# Fitting a minibinder to a RidA family protein

The surface covered by this binder lies along the edge of a β-sheet and the neighboring helix in a RidA family protein from Flavobacterium. The binder, 94 residues long, lays its first strand against that edge.

Target sequence: MDLKAQTIATFQNLERQLQNCNATFKDVVKMNTYIVNFNPEMDLPIFRKVRKHFLGNENYPASTLVGIQSLGRKEWLIEIEAIAVVQ

Starting binder: DPLRRVIFPIQTLGISATIEVEVPADDYVVDMSASRDPEELSRELVARVYPARDRDRVVAEARIRIEGRDIDITIRNDDPERIDFRVEAEVDDN

Here is the predicted structure of the unmutated complex.
Amino acid sequence: MDLKAQTIATFQNLERQLQNCNATFKDVVKMNTYIVNFNPEMDLPIFRKVRKHFLGNENYPASTLVGIQSLGRKEWLIEIEAIAVVQ
Amino acid sequence: DPLRRVIFPIQTLGISATIEVEVPADDYVVDMSASRDPEELSRELVARVYPARDRDRVVAEARIRIEGRDIDITIRNDDPERIDFRVEAEVDDN
């Protein structure tokens, strides 16, 4: 799977994890994204387009995106972690 | 008493992990952190709970460590009547 497909799958699974906790992306206050061998010119437009589909156009959480050399398996290209708060 | 839930999901293609903590909203702080060890190729998520008025006294902690396909979960909770954890993790073969 390429970066776009993995990014879509990751956001879909994050949505399911949040829903299982009775939460949504609107409850997310921080997001950290790690992309393997990050190339801003190629990868950032892909990430932003997918994020827009799931989170909309405005009011994104505080966000960090960094390039990394590898994840736990060589086919894995992206990891996203989030913190959501519900009151 | 109003409750606060703090939810800490991590997702890759083959790893799904979540720590969820529920506490009385004004009485506790929930501290979520994550780390990597590139030499061991491991990932660790930690939630720590301490009273809002005493940051040095960690009264509950949940930890997920993922190394390759191995998952280690530990939970210590000194106040289970007021602090609830839900901790889930899996690594799939895809």

The structures and changes in binding described here are all predictions, and none is a measurement. Each candidate is made from and compared with the template, the best design so far. Replacements are always in the binder, and the residues they touch belong to the target.

## 1. Position 7

Ile7 rests against Cys21 and Ala84. Would threonine in its place disrupt binding?

Yes, predicted binding falls sharply. Thr7 keeps Cys21 and the backbone hydrogen bond to Ala84 but loses its packing against Ala84. It is probably too small and polar for this hydrophobic spot.

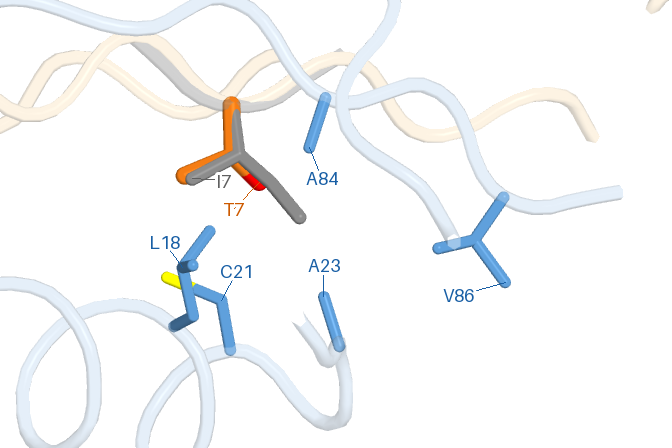
Threonine (orange) in place of Ile7 (gray), with the target's Cys21, Ala84 and nearby residues in blue. Here and below, any dashes link polar atoms that lie close in one sampled model; the text follows the consensus of the predictions, so the two can differ.

## 2. Position 7

Now take leucine in place of Ile7, at the same spot between Cys21 and Ala84. Gain, loss or neutral?

A predicted loss. Leu7 touches both partners, but binder contacts with the target's Thr10, Asn20 and Gln87 disappear. Shape seems to matter too, and isoleucine's β-branch suits a strand.

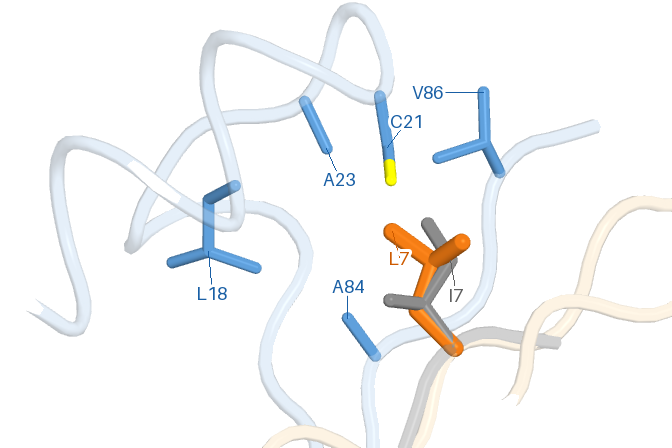
Leucine in place of Ile7, near the target's Cys21 and Ala84.

## 3. Position 15

Ile15 lies against Trp76. Before we order glycine in its place, should we expect binding to suffer?

No, it is actually predicted to improve. Gly15 only grazes Trp76, but binder Thr12 now meets that ring, and binder Asp92 forms a backbone hydrogen bond with the target's Arg73. The neighboring loop may settle differently, though other contacts are lost. This becomes the template.

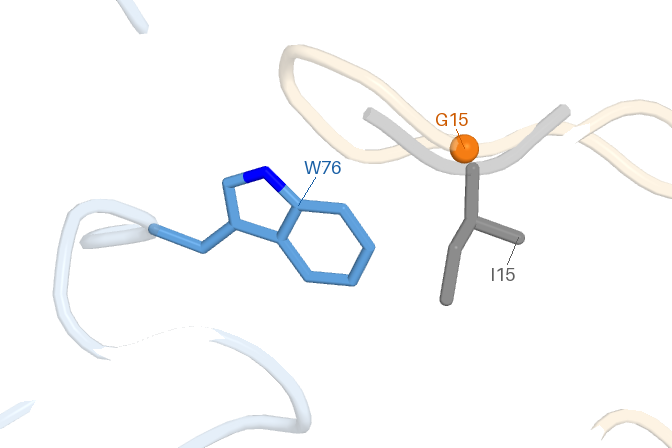
Glycine in place of Ile15, beside the target's Trp76.

## 4. Position 43

Arg43 forms salt bridges with Glu79 and Glu81. Would asparagine in its place disrupt binding?

Yes, severely, in the prediction. Asn43 offers just a hydrogen bond to Glu79. Lost charge need not be the cause, since asparagine is also a poor strand former.

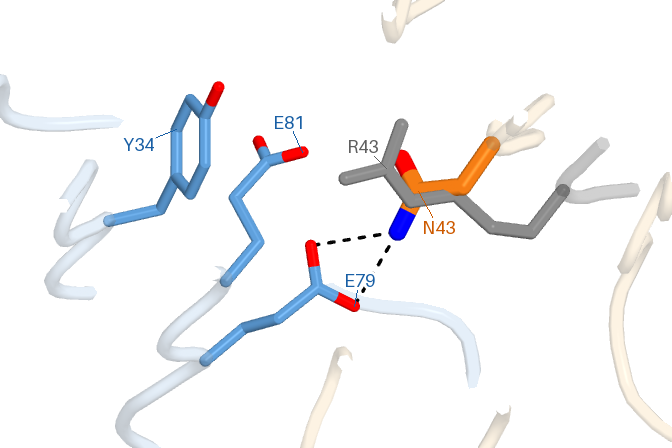
Asparagine in place of Arg43, near the target's Glu79 and Glu81.

## 5. Positions 3, 5 and 36

This candidate has asparagine in place of Leu3, alanine in place of Arg5 and lysine in place of Arg36. Leu3 brushes Val86 and Gln87, Arg5 hydrogen-bonds to the backbones of Cys21, Asn22 and Val86, and Arg36 pairs with Glu79. Gain, loss or neutral?

A large predicted loss, with no reliable bound arrangement. Removing Arg5's anchoring side chain is a plausible cause, but the three replacements cannot be separated.

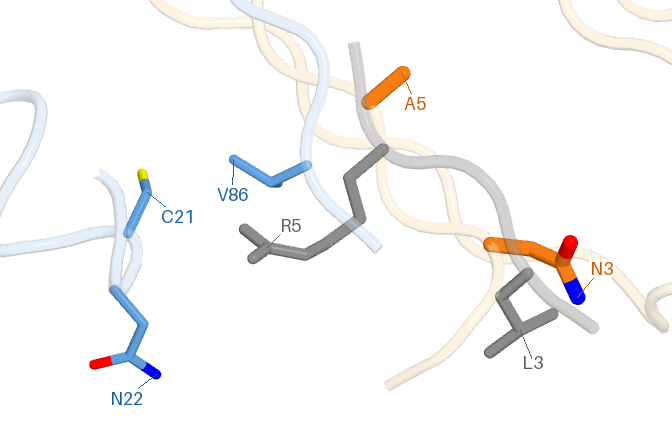
Alanine in place of Arg5 and asparagine in place of Leu3, with the target's Cys21, Asn22 and Val86.

## 6. Position 14

Gly14 sits in a loop, just within reach of Trp76. Should we expect leucine in its place to hurt?

Yes, computed binding suffers badly. Leu14 hardly touches Trp76 either, so the contacts do not explain it. The turn may need a backbone shape that glycine adopts easily.

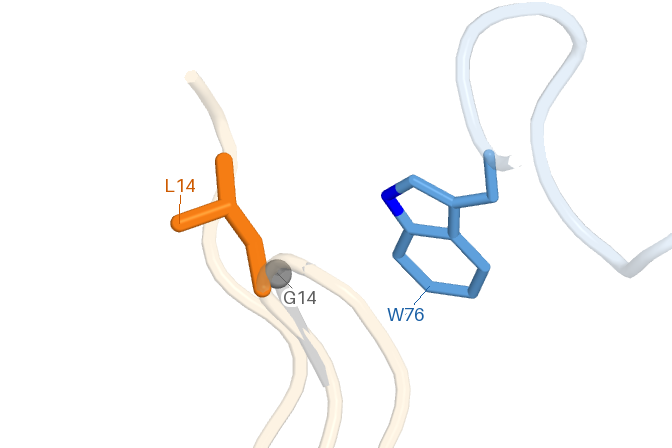
Leucine in place of Gly14, near the target's Trp76.

## 7. Position 43

Would valine in place of Arg43, the partner of Glu79 and Glu81, disrupt binding?

No, predicted binding looks undisturbed. Val43 makes no lasting target contact, while binder Met32 and Arg36 reach the target's Ile83 and Tyr34, respectively. The salt bridges appear dispensable, and valine may outdo asparagine because it favors strands. The template keeps arginine.

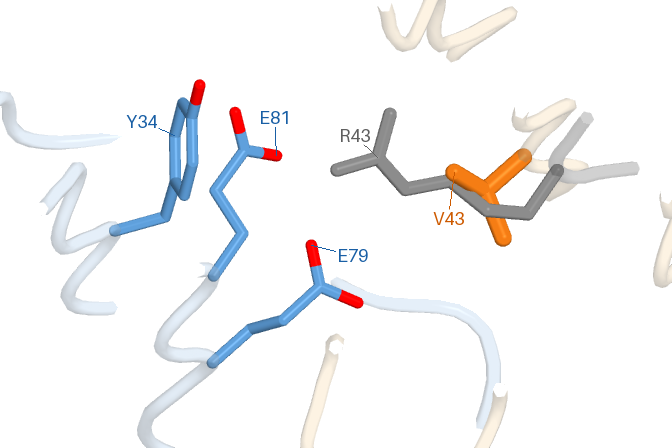
Valine in place of Arg43, with the target's Tyr34, Glu79 and Glu81.

## 8. Position 9

Pro9, in the first strand, touches Leu14 and bonds to the backbone of Ala82. Is leucine in its place a gain, a loss or neutral?

A predicted gain. Leu9 keeps the backbone bond and fits against Leu14, Gln17 and Leu18. It probably fills the hydrophobic space beside the helix better, and it suits a strand better than proline. This becomes the template.

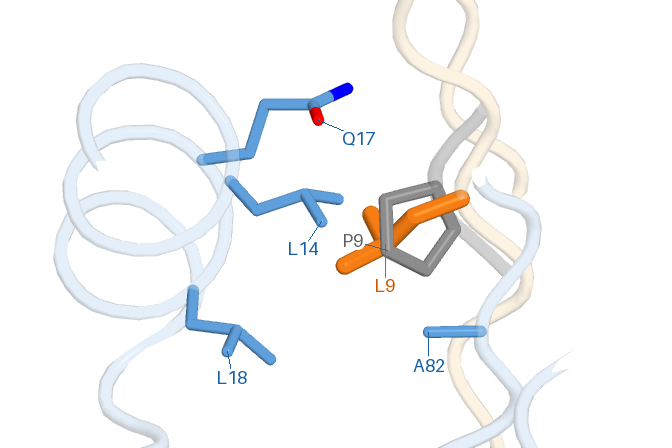
Leucine in place of Pro9, among the target's Leu14, Gln17, Leu18 and Ala82.

## 9. Positions 18, 69 and 79

Consider serine in place of Thr18, asparagine in place of Arg69 and glutamate in place of Asp79. Thr18 hydrogen-bonds to Gln17, Arg69 sits near the like-charged Arg73, and Asp79 has no regular partner. Should we expect harm?

No, the prediction is essentially neutral. Asn69 hydrogen-bonds to Arg73, Ser18 loses the bond to Gln17, and binder Glu79 stays clear of the target. The effects may cancel, or each may be small. The template stands.

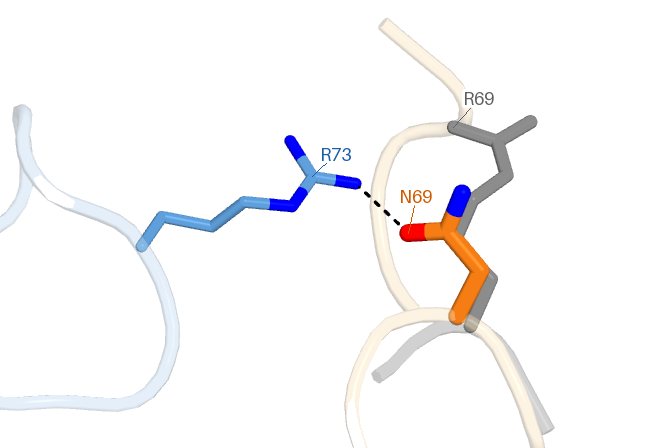
Asparagine in place of Arg69, beside the target's Arg73.

## 10. Position 13

Leu13 nestles against Met1, Gln6 and Trp76. Would glutamate in its place disrupt binding?

No, modelled binding holds level. Glu13 keeps all three contacts and adds backbone hydrogen bonds with Thr10 and Asn13. Its carbon stem can apparently do leucine's packing. The template keeps leucine.

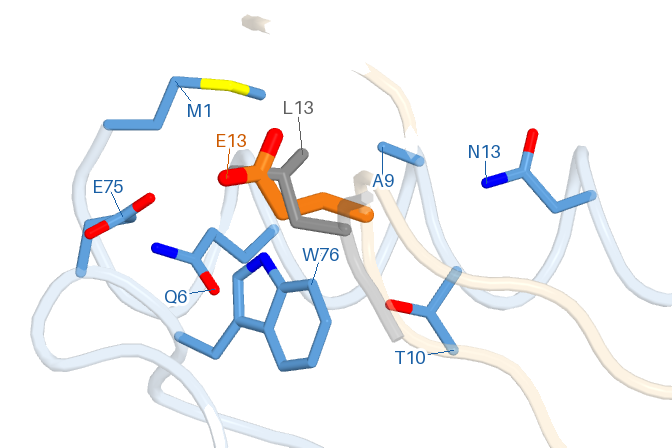
Glutamate in place of Leu13, near the target's Met1, Gln6 and Trp76.

## 11. Positions 5, 43 and 94

Take valine in place of Arg5, tryptophan in place of Arg43 and glutamine in place of Asn94. The old residues, respectively, hold the backbones of Cys21, Asn22 and Val86, pair with Glu79 and Glu81, and brush Arg73 and Glu75. Gain, loss or neutral?

A predicted loss. The binder shifts: its Arg4 takes over bonds to the target's Cys21 and Val86, and its Ile7 loses Cys21 and Ala84. Trp43 leans on Glu79, while Val5 and Gln94 touch little or nothing. The slipped strand suggests Arg5 sets the alignment, although no candidate isolates it.

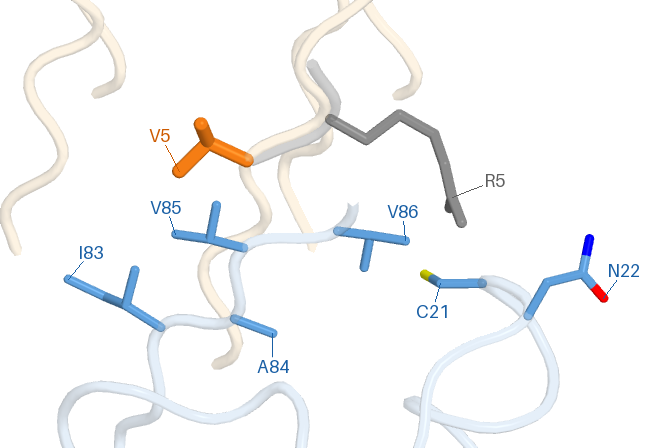
Valine in place of Arg5, with the target's Cys21, Asn22 and Ile83 through Val86.

## 12. Positions 8, 20 and 36

Here we have tyrosine in place of Phe8, glutamine in place of Glu20 and leucine in place of Arg36. The old residues meet Ile83, Cys21 and Glu79, respectively. Should we expect these replacements to hurt?

No, they are predicted to be about neutral. Tyr8 adds a hydrogen bond to Glu81, Gln20 keeps Cys21, and Leu36 gives up the salt bridge. The new bond might offset that loss. None is carried forward.

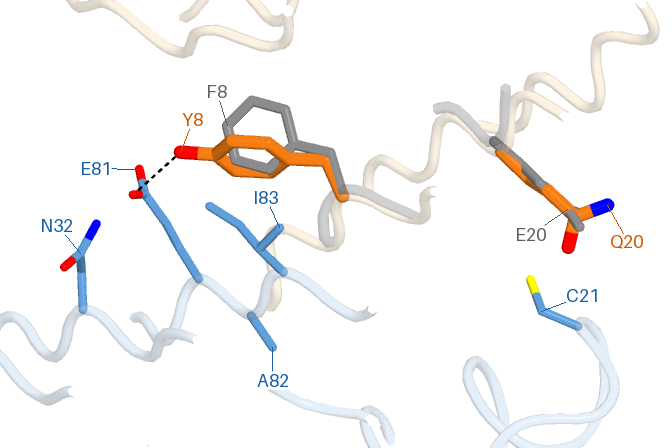
Tyrosine in place of Phe8 and glutamine in place of Glu20, with the target's Cys21, Glu81 and Ile83.

## 13. Position 43

In the template with Leu9, Arg43 still pairs with Glu79 and Glu81. Would asparagine in its place disrupt binding here?

Yes, predicted binding drops again. Asn43 hydrogen-bonds to Glu79, and binder Arg36 picks up the target's Glu81 and Tyr34 without rescuing it. That fits a problem with asparagine itself more than with missing charge.

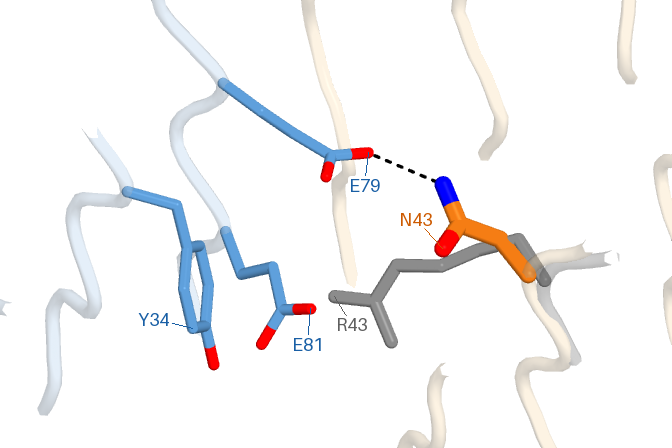
Asparagine in place of Arg43, with the target's Tyr34, Glu79 and Glu81.

## 14. Position 91

Val91 touches Trp76. Is glutamate in its place a gain, a loss or neutral?

Neutral, by the computation. Glu91 keeps Trp76 and adds a salt bridge to Arg73, which may gain little over contact with water. Valine stays.

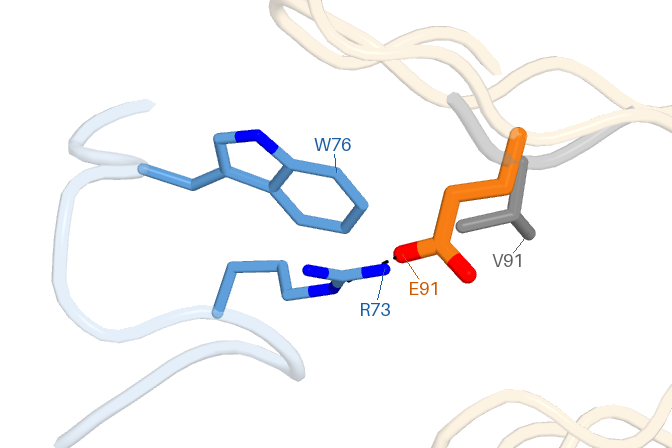
Glutamate in place of Val91, near the target's Arg73 and Trp76.

## 15. Position 11

Gln11 lies against Thr10, Asn13 and Leu14 and bonds to the backbone of Ile80. Should we expect alanine in its place to hurt?

No, predicted binding barely moves. Ala11 keeps Leu14 and the Ile80 bond, so the backbone probably does most of the work. Glutamine stays.

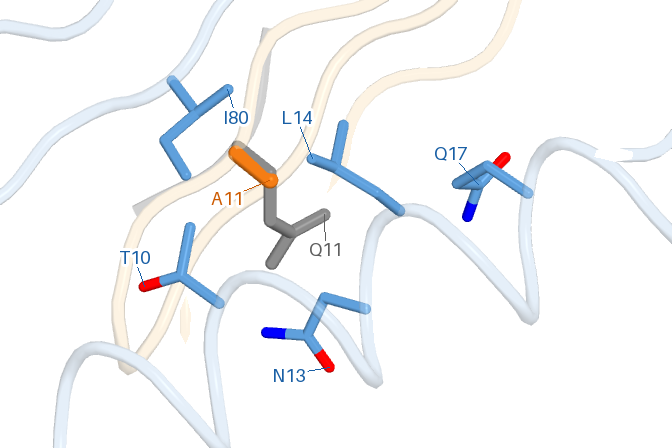
Alanine in place of Gln11, near the target's Thr10, Asn13, Leu14 and Ile80.

## 16. Position 16

Ser16 only skims Gln17. Would glycine in its place disrupt binding?

No, the prediction is about the same. Gly16 has no persistent contact, and there was apparently little to lose. Serine stays.

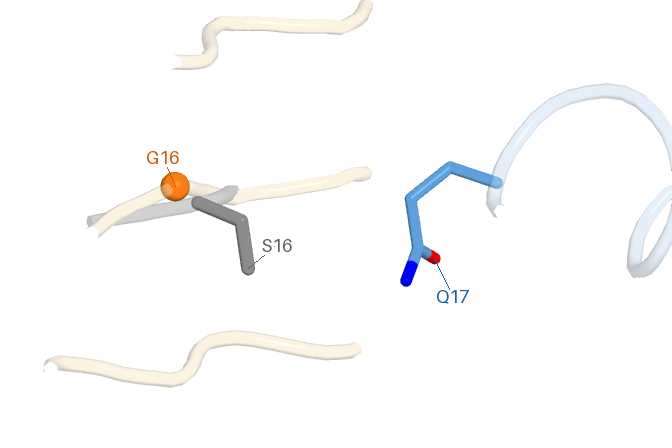
Glycine in place of Ser16, near the target's Gln17.

## 17. Position 94

Asn94, the binder's last residue, brushes Arg73 and Glu75. Is leucine in its place a gain, a loss or neutral?

Predicted neutral. Leu94 just grazes Glu75, probably too peripheral to matter. The template is unchanged.

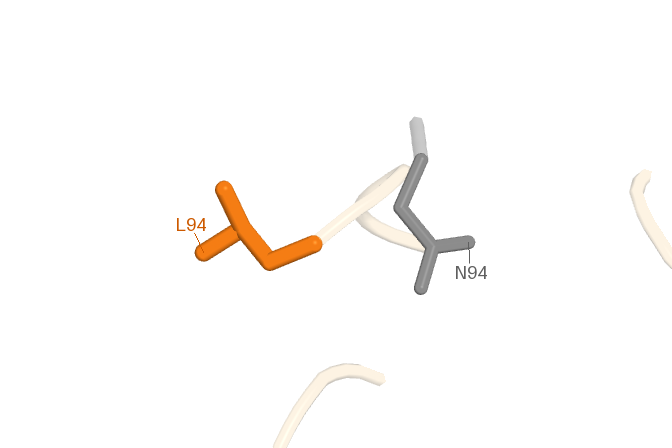
Leucine in place of Asn94, with the old binder laid onto the new pose and no target residue close enough to draw.

## 18. Positions 10, 13 and 15

Consider leucine in place of Ile10, glutamate in place of Leu13 and leucine in place of Gly15. Ile10 rests on Glu79 and Glu81, Leu13 meets Met1, Gln6 and Trp76, and Gly15 grazes Trp76. Should we expect harm?

No, together they are predicted to help. Leu10 keeps its partners, Glu13 adds hydrogen bonds with Gln6 and Thr10, and Leu15 packs against Trp76. Glu13 alone was neutral, so the gain probably involves the leucines or the combination. This becomes the template.

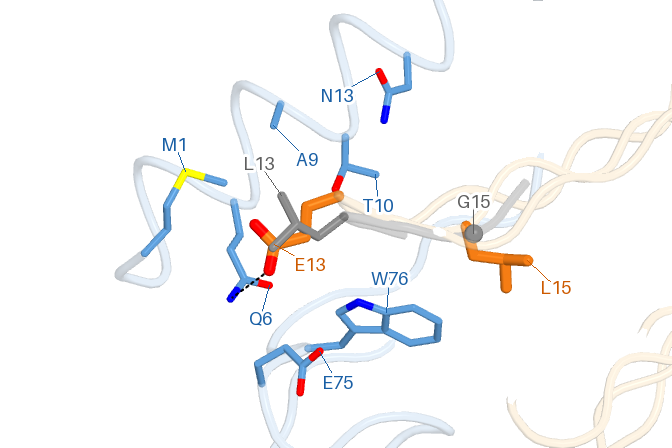
Glutamate in place of Leu13 and leucine in place of Gly15, with the target's Gln6, Thr10 and Trp76.

## 19. Position 11

Gln11 now touches Asn13 and Leu14 and still bonds to Ile80. Would alanine in its place disrupt binding?

No, predicted binding again looks undisturbed. Ala11 retains Leu14 and the backbone bond, which seem to be enough. The template stands.

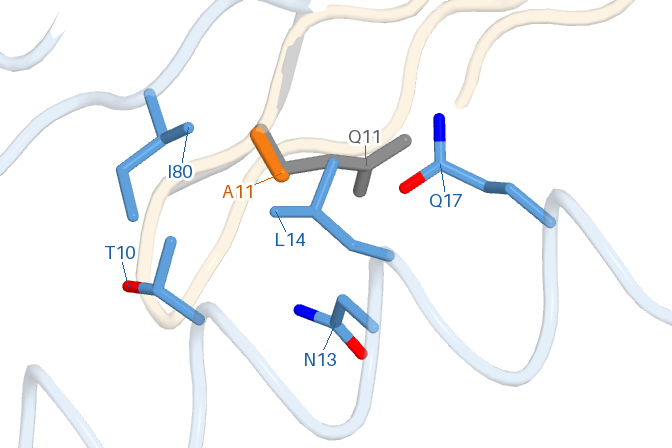
Alanine in place of Gln11, with the target's Asn13, Leu14 and Ile80.

## What the target asks of a binder

The best design is candidate 18, which carries Leu9, Leu10, Glu13 and Leu15. It is predicted to bind far better than the start, and its interface is modelled with confidence.

Final binder: DPLRRVIFLLQTEGLSATIEVEVPADDYVVDMSASRDPEELSRELVARVYPARDRDRVVAEARIRIEGRDIDITIRNDDPERIDFRVEAEVDDN

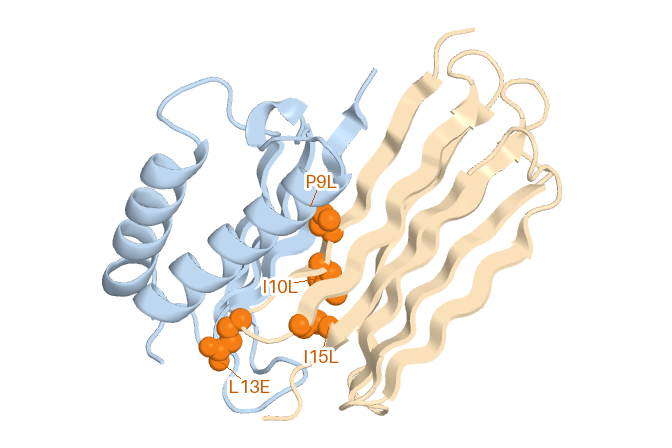
The final complex, with the target in pale blue, the binder in pale orange and the side chains that differ from the start as orange spheres.

The predictions favor a binder strand whose positions 5, 7, 9 and 11 pair with the backbones of the target's Val86, Ala84, Ala82 and Ile80. They favor isoleucine at 7, leucine at 9 and, less certainly, arginine at 5, while alanine suffices at 11. Near the target's Trp76, they favor keeping binder Gly14, and the best design flanks it with Glu13 and Leu15.

Salt bridges appear to count for less: binder position 43 accepts valine as well as arginine, and a new bridge from 91 brings no predicted gain. The predictions argue against threonine or leucine at 7, proline at 9, leucine at 14 and asparagine at 43.